# Side-chain changes in a minibinder for coatomer subunit zeta

This site on fungal coatomer subunit zeta poses a mixed chemical problem. Aromatic and aliphatic side chains offer surface to bury, while acidic side chains and backbone carbonyls need polar partners if they are to give up water. A binder has to accommodate both.

Target sequence: MSPNLSLFSVNALLILGSDGTRIVAKYYVPPHSTSTSQNPYPTLKEQQAFEKGLLGKTVKSTADIILYDNHVVVFRAEGDVVLYVVGGLDENEMMLWQVILGLRDTLQILLKNSVDKRTIIENYDQVALAIEEIVDDGVILETDASAIVQRVSRPPQQDVQLSNIDLSEKGLLNAWEFGKKQLAERLRQGL

Starting binder sequence: SNAMDEIIAQRIREALEVILMLEEKIAGLPKGSPNWIELKGFHEYFLFLRREFRKAQARRKAARQ

Here is the predicted structure of the unmutated complex.
């Protein structure tokens, strides 16, 4: 039993607007966690409280690392957003910093050096995919920005239904209506 | 037309709203559970559509030249 020594390293990856807006929030829980200390933010309310306090502690800081709420937090301000990577107290801060640098460098490439709230939201499709290439279930997969960009730039997983969508304007509108209807029906059924 | 430009822009904004709602629901589910898997499928679908709407928007902008 060695969750922090096995592969799990990242408790959360966040991108917050300097104004308090949540842009990206990924919280990870170690497998087979039975301790509240290993799942300290299980609800949206607790996550938002953590994020509010975290932003308050880092908005005027000249440091790039702090200890906060029993975690090591590495962070980097970029324009009107702040990037955060959160790990346990026993985690190697240099590994967490490599995740921050990989994320920042990847975003700079994907967003053509315009790393800010508006541009992240405009390109959320690429940003979300990039984050999944960097961290999965708290495990650091890749921190080399060139490799991450290459994987994100490939087409989505070859899915027969996605490859069959008519990409004309009318086709996209039909796919939208179909997807919205299907999602609404599934949500009504308890999804 | 101007109407199509507005519709495409609205779909791009609406897709983000759907994507974020899906992410919140996915975060509340056990990874690999049936609902988690199904929500991930919708998530991938709407990410794909948003990207394709953005491409269509860019093509329309270029075509006005």
């Amino acid at each position: 039993m060695s969750p922090n020594l096995s592969l799990f390293s990242v408790n959360a990856l966040l991108i917050l607007g300097s104004d308090g807006t949540r842009i990206v929030a990924k919280y990870y829980v170690p497998p087979h966690s039975t301790s509240t200390s290993q799942n300290p933010y299980p609800t949206l309310k607790e996550q938002q409280a953590f994020e509010k306090g975290l932003l308050g502690k880092t908005v005027k800081s000249t440091a790039d690392i702090i200890l906060y709420d029993n975690h090591v937090v590495v962070f980097r301000a970029e324009g009107d957003v702040v990037l955060y990577v959160v790990g346990g107290l026993d985690e190697n801060e240099m590994m967490l910093w490599q995740v921050i640098l990989g994320l920042r460098d990847t975003l700079q490439i994907l967003l053509k050096n315009s790393v800010d709230k508006r541009t992240i939201i405009e390109n959320y499709d690429q940003v979300a995919l990039a984050i999944e290439e960097i961290v999965d279930d708290g495990v650091i997969l890749e921190t080399d920005a060139s490799a991450i960009v290459q994987r994100v730039s490939r087409p989505p997983q070859q899915d027969v239904q996605l490859s069959n969508i008519d990409l004309s304007e009318k086709g996209l509108l039909n796919a939208w209506e179909f997807g919205k209807k299907q999602l609404a029906e599934r949500l009504r059924q308890g999804l | 037309s101007n109407a199509m430009d507005e519709i495409i822009a609205q779909r791009i904004r609406e897709a983000l709203e759907v994507i974020l709602m899906l992410e919140e629901k996915i975060a509340g589910l056990p990874k690999g559970s049936p609902n988690w898997i199904e929500l991930k499928g919708f998530h991938e679908y709407f990410l794909f559509l948003r990207r394709e709407f953005r491409k269509a928007q860019a093509r329309r902008k270029a075509a006005r030249q």

The binder has 65 residues, with two helices joined by a loop. Helix 1 rests against target Y124, L173 and W176. Helix 2 meets both the acidic region around target D125 and the largely hydrophobic stretch from target L162 to L191.

All structures and binding outcomes here are computed predictions, not measurements. Each candidate makes its changes to the running best, which is initially the starting binder.

## Candidate 1: F42W and Y45K

With F42W and Y45K in helix 2, predicted affinity stays about the same. Binder W42 keeps the phenylalanine's contacts with target Q182 and L183, but exchanges R186 and L191 for G179. Binder Y45 lies against target L162, I165, A175 and G179 and hydrogen-bonds to the A175 backbone, whereas K45 only grazes target D159. The contacts do not explain why this loss is tolerated. Neither change is kept.

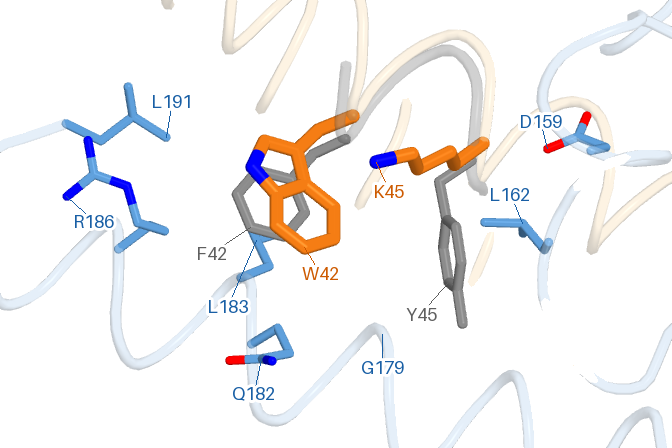
F42W and Y45K, with old side chains in gray, new ones in orange and target residues, including D159, L162, Q182 and L183, in blue. These views use one predicted model apiece and draw its polar contacts as dashes; a bond that most other predictions lack is treated as absent in the text.

## Candidate 2: L20F and R50S

Pairing L20F in helix 1 with R50S in helix 2 leaves predicted affinity essentially unchanged. Binder F20 loses the leucine's contact with target Y124. Binder R50 forms a salt bridge with target D125 and hydrogen-bonds to the backbone of target I121 and E122; the shorter serine bonds only to D125. Binder L16 gains contact with target E122 and D125, which may compensate. The starting binder remains the running best.

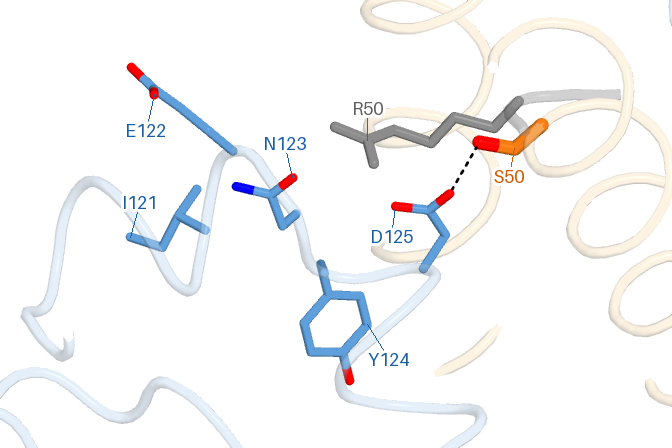
R50S beside target I121, E122 and D125.

## Candidate 3: K31R and F42S

K31R in the loop and F42S in helix 2 together increase predicted affinity. Binder R31 makes the same salt bridges as the lysine, to target D136 and D137. At binder position 42, packing against target Q182, L183, R186 and L191 gives way to a hydrogen bond with R186, which also gains a backbone hydrogen bond with binder E38. A small polar group may suit this charged neighbor better than a ring, although this candidate cannot separate the two changes. Both enter the running best.

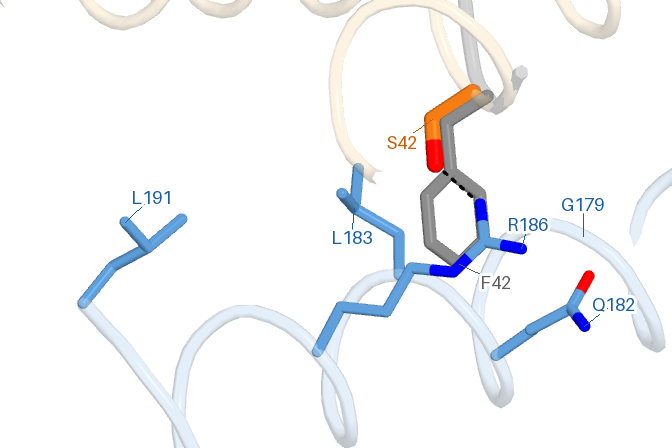
F42S with target Q182, L183, R186 and L191.

## Candidate 4: E44K

E44K, in helix 2, increases predicted affinity. Binder E44 holds a negative charge close to target D159. Lysine removes that pairing and lies against target L162, while binder L39 and Y45 gain contacts with target L187 and Q161, respectively. Relief of charge repulsion is a plausible cause, and the change is carried forward.

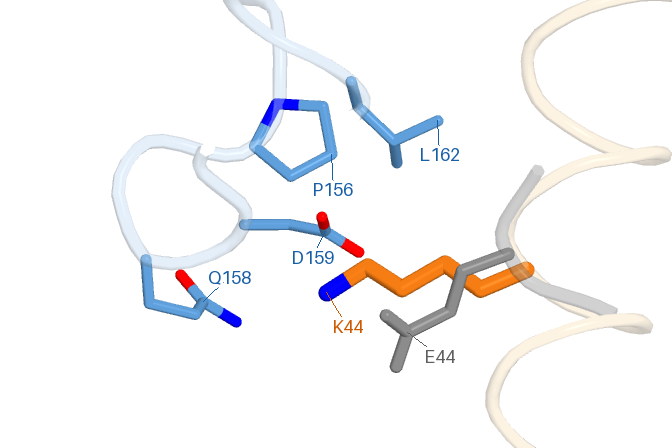
E44K near target D159 and L162.

## Candidate 5: R50H

With R50H, predicted affinity decreases sharply. In the running best, binder R50 joins a salt bridge to target D125 with a hydrogen bond to the backbone of target E122. Histidine, shorter and mostly neutral, offers only a hydrogen bond to D125. Lost reach and charge may be responsible, yet serine loses both without penalty in candidate 2, alongside L20F in an earlier design. The contacts leave that difference unresolved. R50 stays.

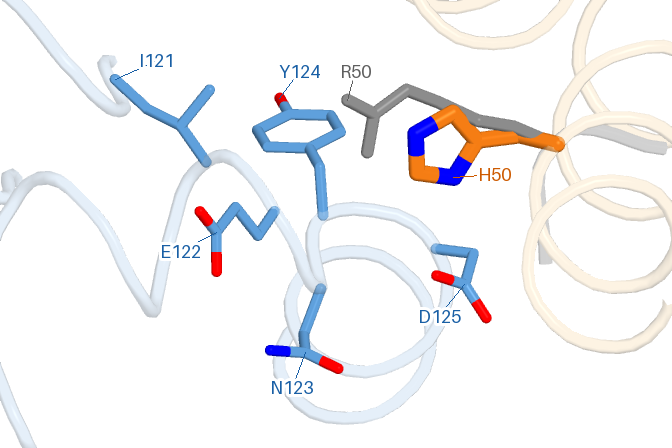
R50H beside target E122 and D125.

## Candidate 6: R50A

R50A brings a large decrease in predicted affinity. Alanine still touches target D125, but a methyl group can replace neither the arginine's salt bridge nor its hydrogen bond. The salt bridge from binder K40 to target E132 also disappears. The running best stands.

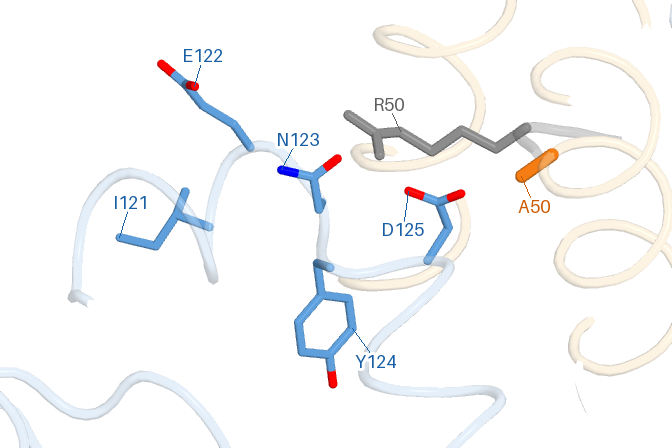
R50A with target residues I121 through D125.

## Candidate 7: R31K

When R31K restores the original loop residue, predicted affinity holds steady. Lysine touches target P31 and D137 without the arginine's salt bridge to D137, so that bridge appears dispensable. The reversal also points to F42S as the likelier source of the gain in candidate 3. The running best retains R31.

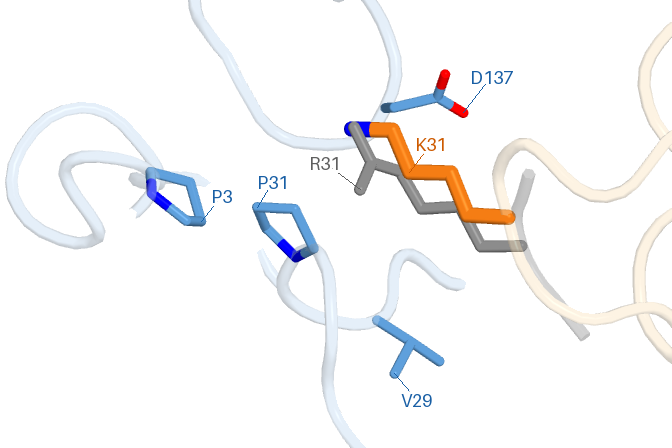
R31K near target V29, P31 and D137.

## Candidate 8: L20M and R54H

Combining L20M in helix 1 with R54H in helix 2 decreases predicted affinity greatly. Binder M20 preserves the leucine's contact with target Y124. Binder R54 hydrogen-bonds to target N123 and pairs with the charge of D125, whereas H54 merely brushes target E122 and D125. The contacts implicate R54H, though the pair does not isolate it. Both changes are dropped.

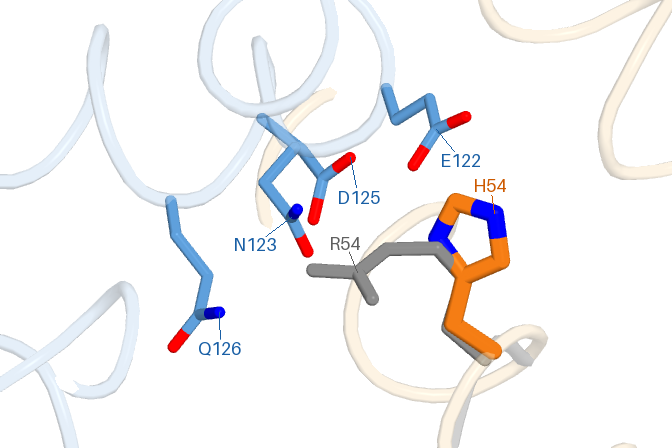
R54H with target E122, N123, D125 and Q126.

## Candidate 9: K25D and R50A

With K25D in helix 1 and R50A in helix 2, predicted affinity decreases steeply. Binder D25 lacks the lysine's contact with target L187, and binder A50 again touches target D125 without the arginine's polar bonds. Because R50A alone causes a large decrease, the effect of K25D cannot be read here. Neither is kept.

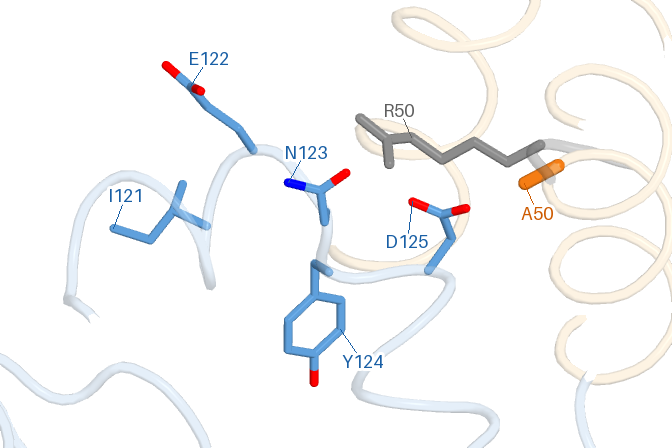
R50A near target E122, Y124 and D125.

## Candidate 10: M4L

M4L, near the start of helix 1, makes no appreciable difference to predicted affinity. The side chain's contact moves from target L173 to E169, and binder I8 loses its own contact with E169. Either hydrophobic residue seems acceptable at this end of the helix. M4 remains.

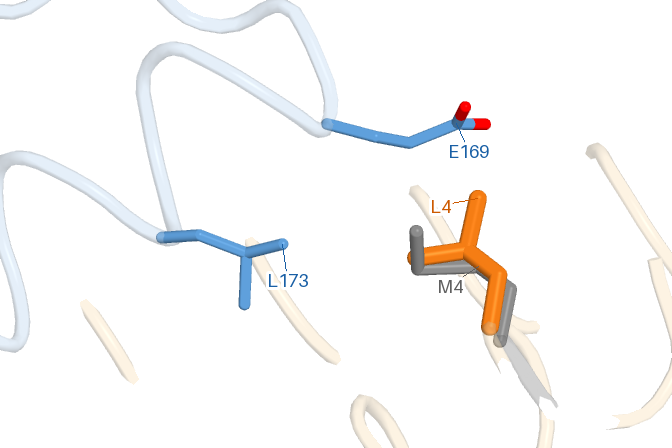
M4L with target E169 and L173.

## Candidate 11: K44M

After K44M, predicted affinity is about level. Methionine settles against target L129 and E132 in place of the lysine's partner, L162. Since a neutral residue serves as well, the gain from E44K probably comes from removing the acid more than from adding a positive charge. The running best keeps K44.

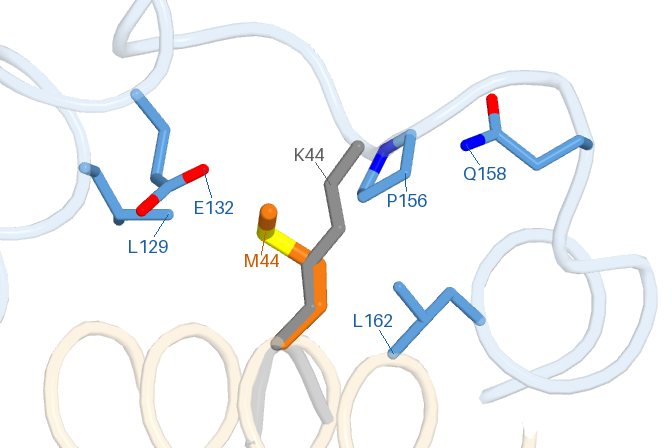
K44M among target L129, E132 and L162.

## Candidate 12: R51H

R51H, in helix 2, decreases predicted affinity. Binder R51 stretches along target D125, Q126 and L129 and hydrogen-bonds to the backbone of V152. Histidine stays against D125 and Q126 and adds a hydrogen bond to D125, but loses L129 and V152, which suggests that arginine's length matters. The change is not kept.

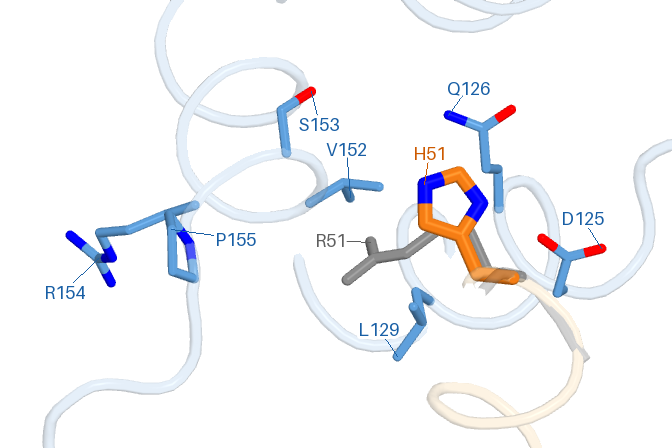
R51H with target D125, Q126, L129 and V152.

## Candidate 13: F46G and E52M

F46G and E52M, both in helix 2, produce a large decrease in predicted affinity. The ring of binder F46 nestles against target W176, G179, K180 and L183, while glycine makes no lasting contact. Binder M52 keeps the glutamate's contacts with target L167 and L172. F46G is the likelier cause, since it removes hydrophobic packing and glycine tends to destabilize helices, but neither change is tested alone. Both are discarded.

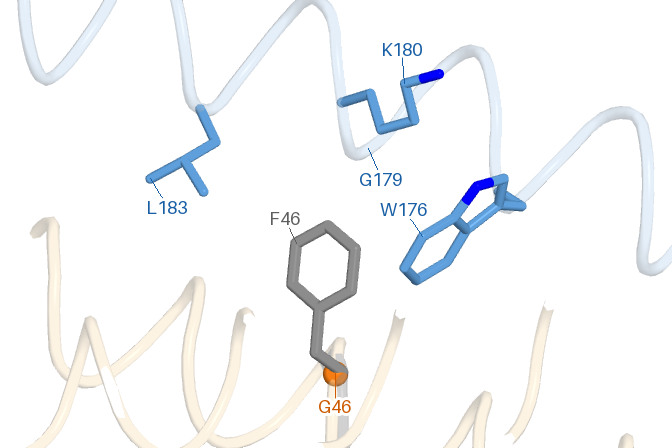
F46G beside target W176, G179, K180 and L183.

## Candidate 14: R50L

With R50L, predicted affinity decreases by a wide margin. Leucine rests against target D125 but cannot pair with its charge or bond to the backbone of target E122. In this running best, hydrophobic bulk appears to be no substitute for arginine's polar tip. R50 is retained.

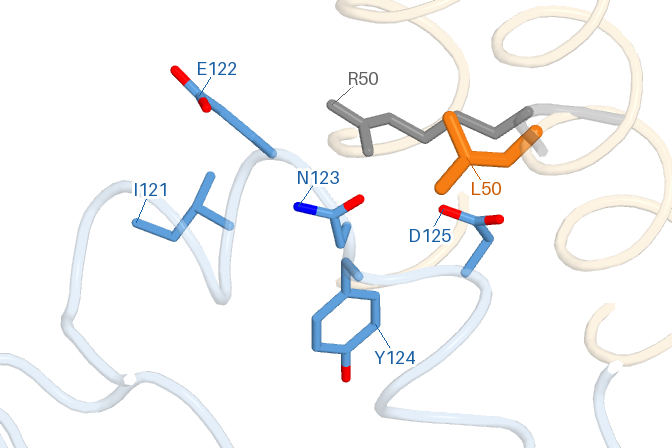
R50L near target E122 and D125.

## Candidate 15: R54T

R54T sharply decreases predicted affinity. Threonine scarcely reaches target D125, and both the salt bridge there and the hydrogen bond to target N123 are lost. This single change supports the inference that losing binder R54 also drives the decrease in candidate 8. The running best is unchanged.

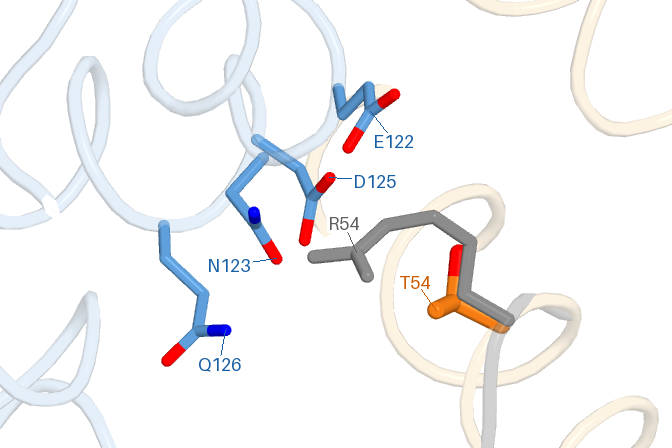
R54T with target N123 and D125.

## The overall best design

Candidate 4 is the overall best. It carries K31R, F42S and E44K, and its predicted affinity is far above that of the starting binder, with a confidently modelled interface.

Final binder sequence: SNAMDEIIAQRIREALEVILMLEEKIAGLPRGSPNWIELKGSHKYFLFLRREFRKAQARRKAARQ

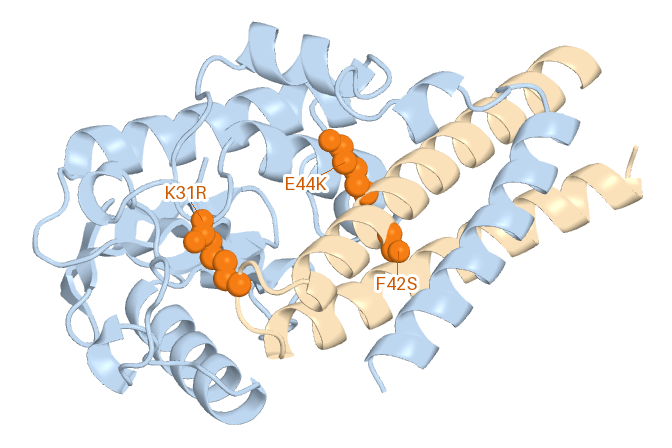
The final complex, with the target in pale blue, the binder in pale orange and side chains that differ from the start as orange spheres.

## What this target wants from a binder

The predictions favor arginines at binder positions 50, 51 and 54, around target D125, where long, positive side chains can also reach neighboring hydrogen-bond acceptors. Shorter replacements in the best design are very costly at 50 and 54 and less so at 51. The tolerated pairing of R50S with L20F cautions that the need for R50 may depend on context.

On the hydrophobic side, the predictions appear to favor a large nonpolar residue such as phenylalanine at binder position 46, against target W176 and L183. Binder F48, L49 and F53 also cover this stretch, though no candidate tests them.

They also favor lysine or methionine at binder position 44 and probably a small polar residue at 42, while positions 4 and 31 accept conservative swaps. What they argue against is placing an acid near target D159, shortening the three arginines and, most likely, putting glycine at binder position 46.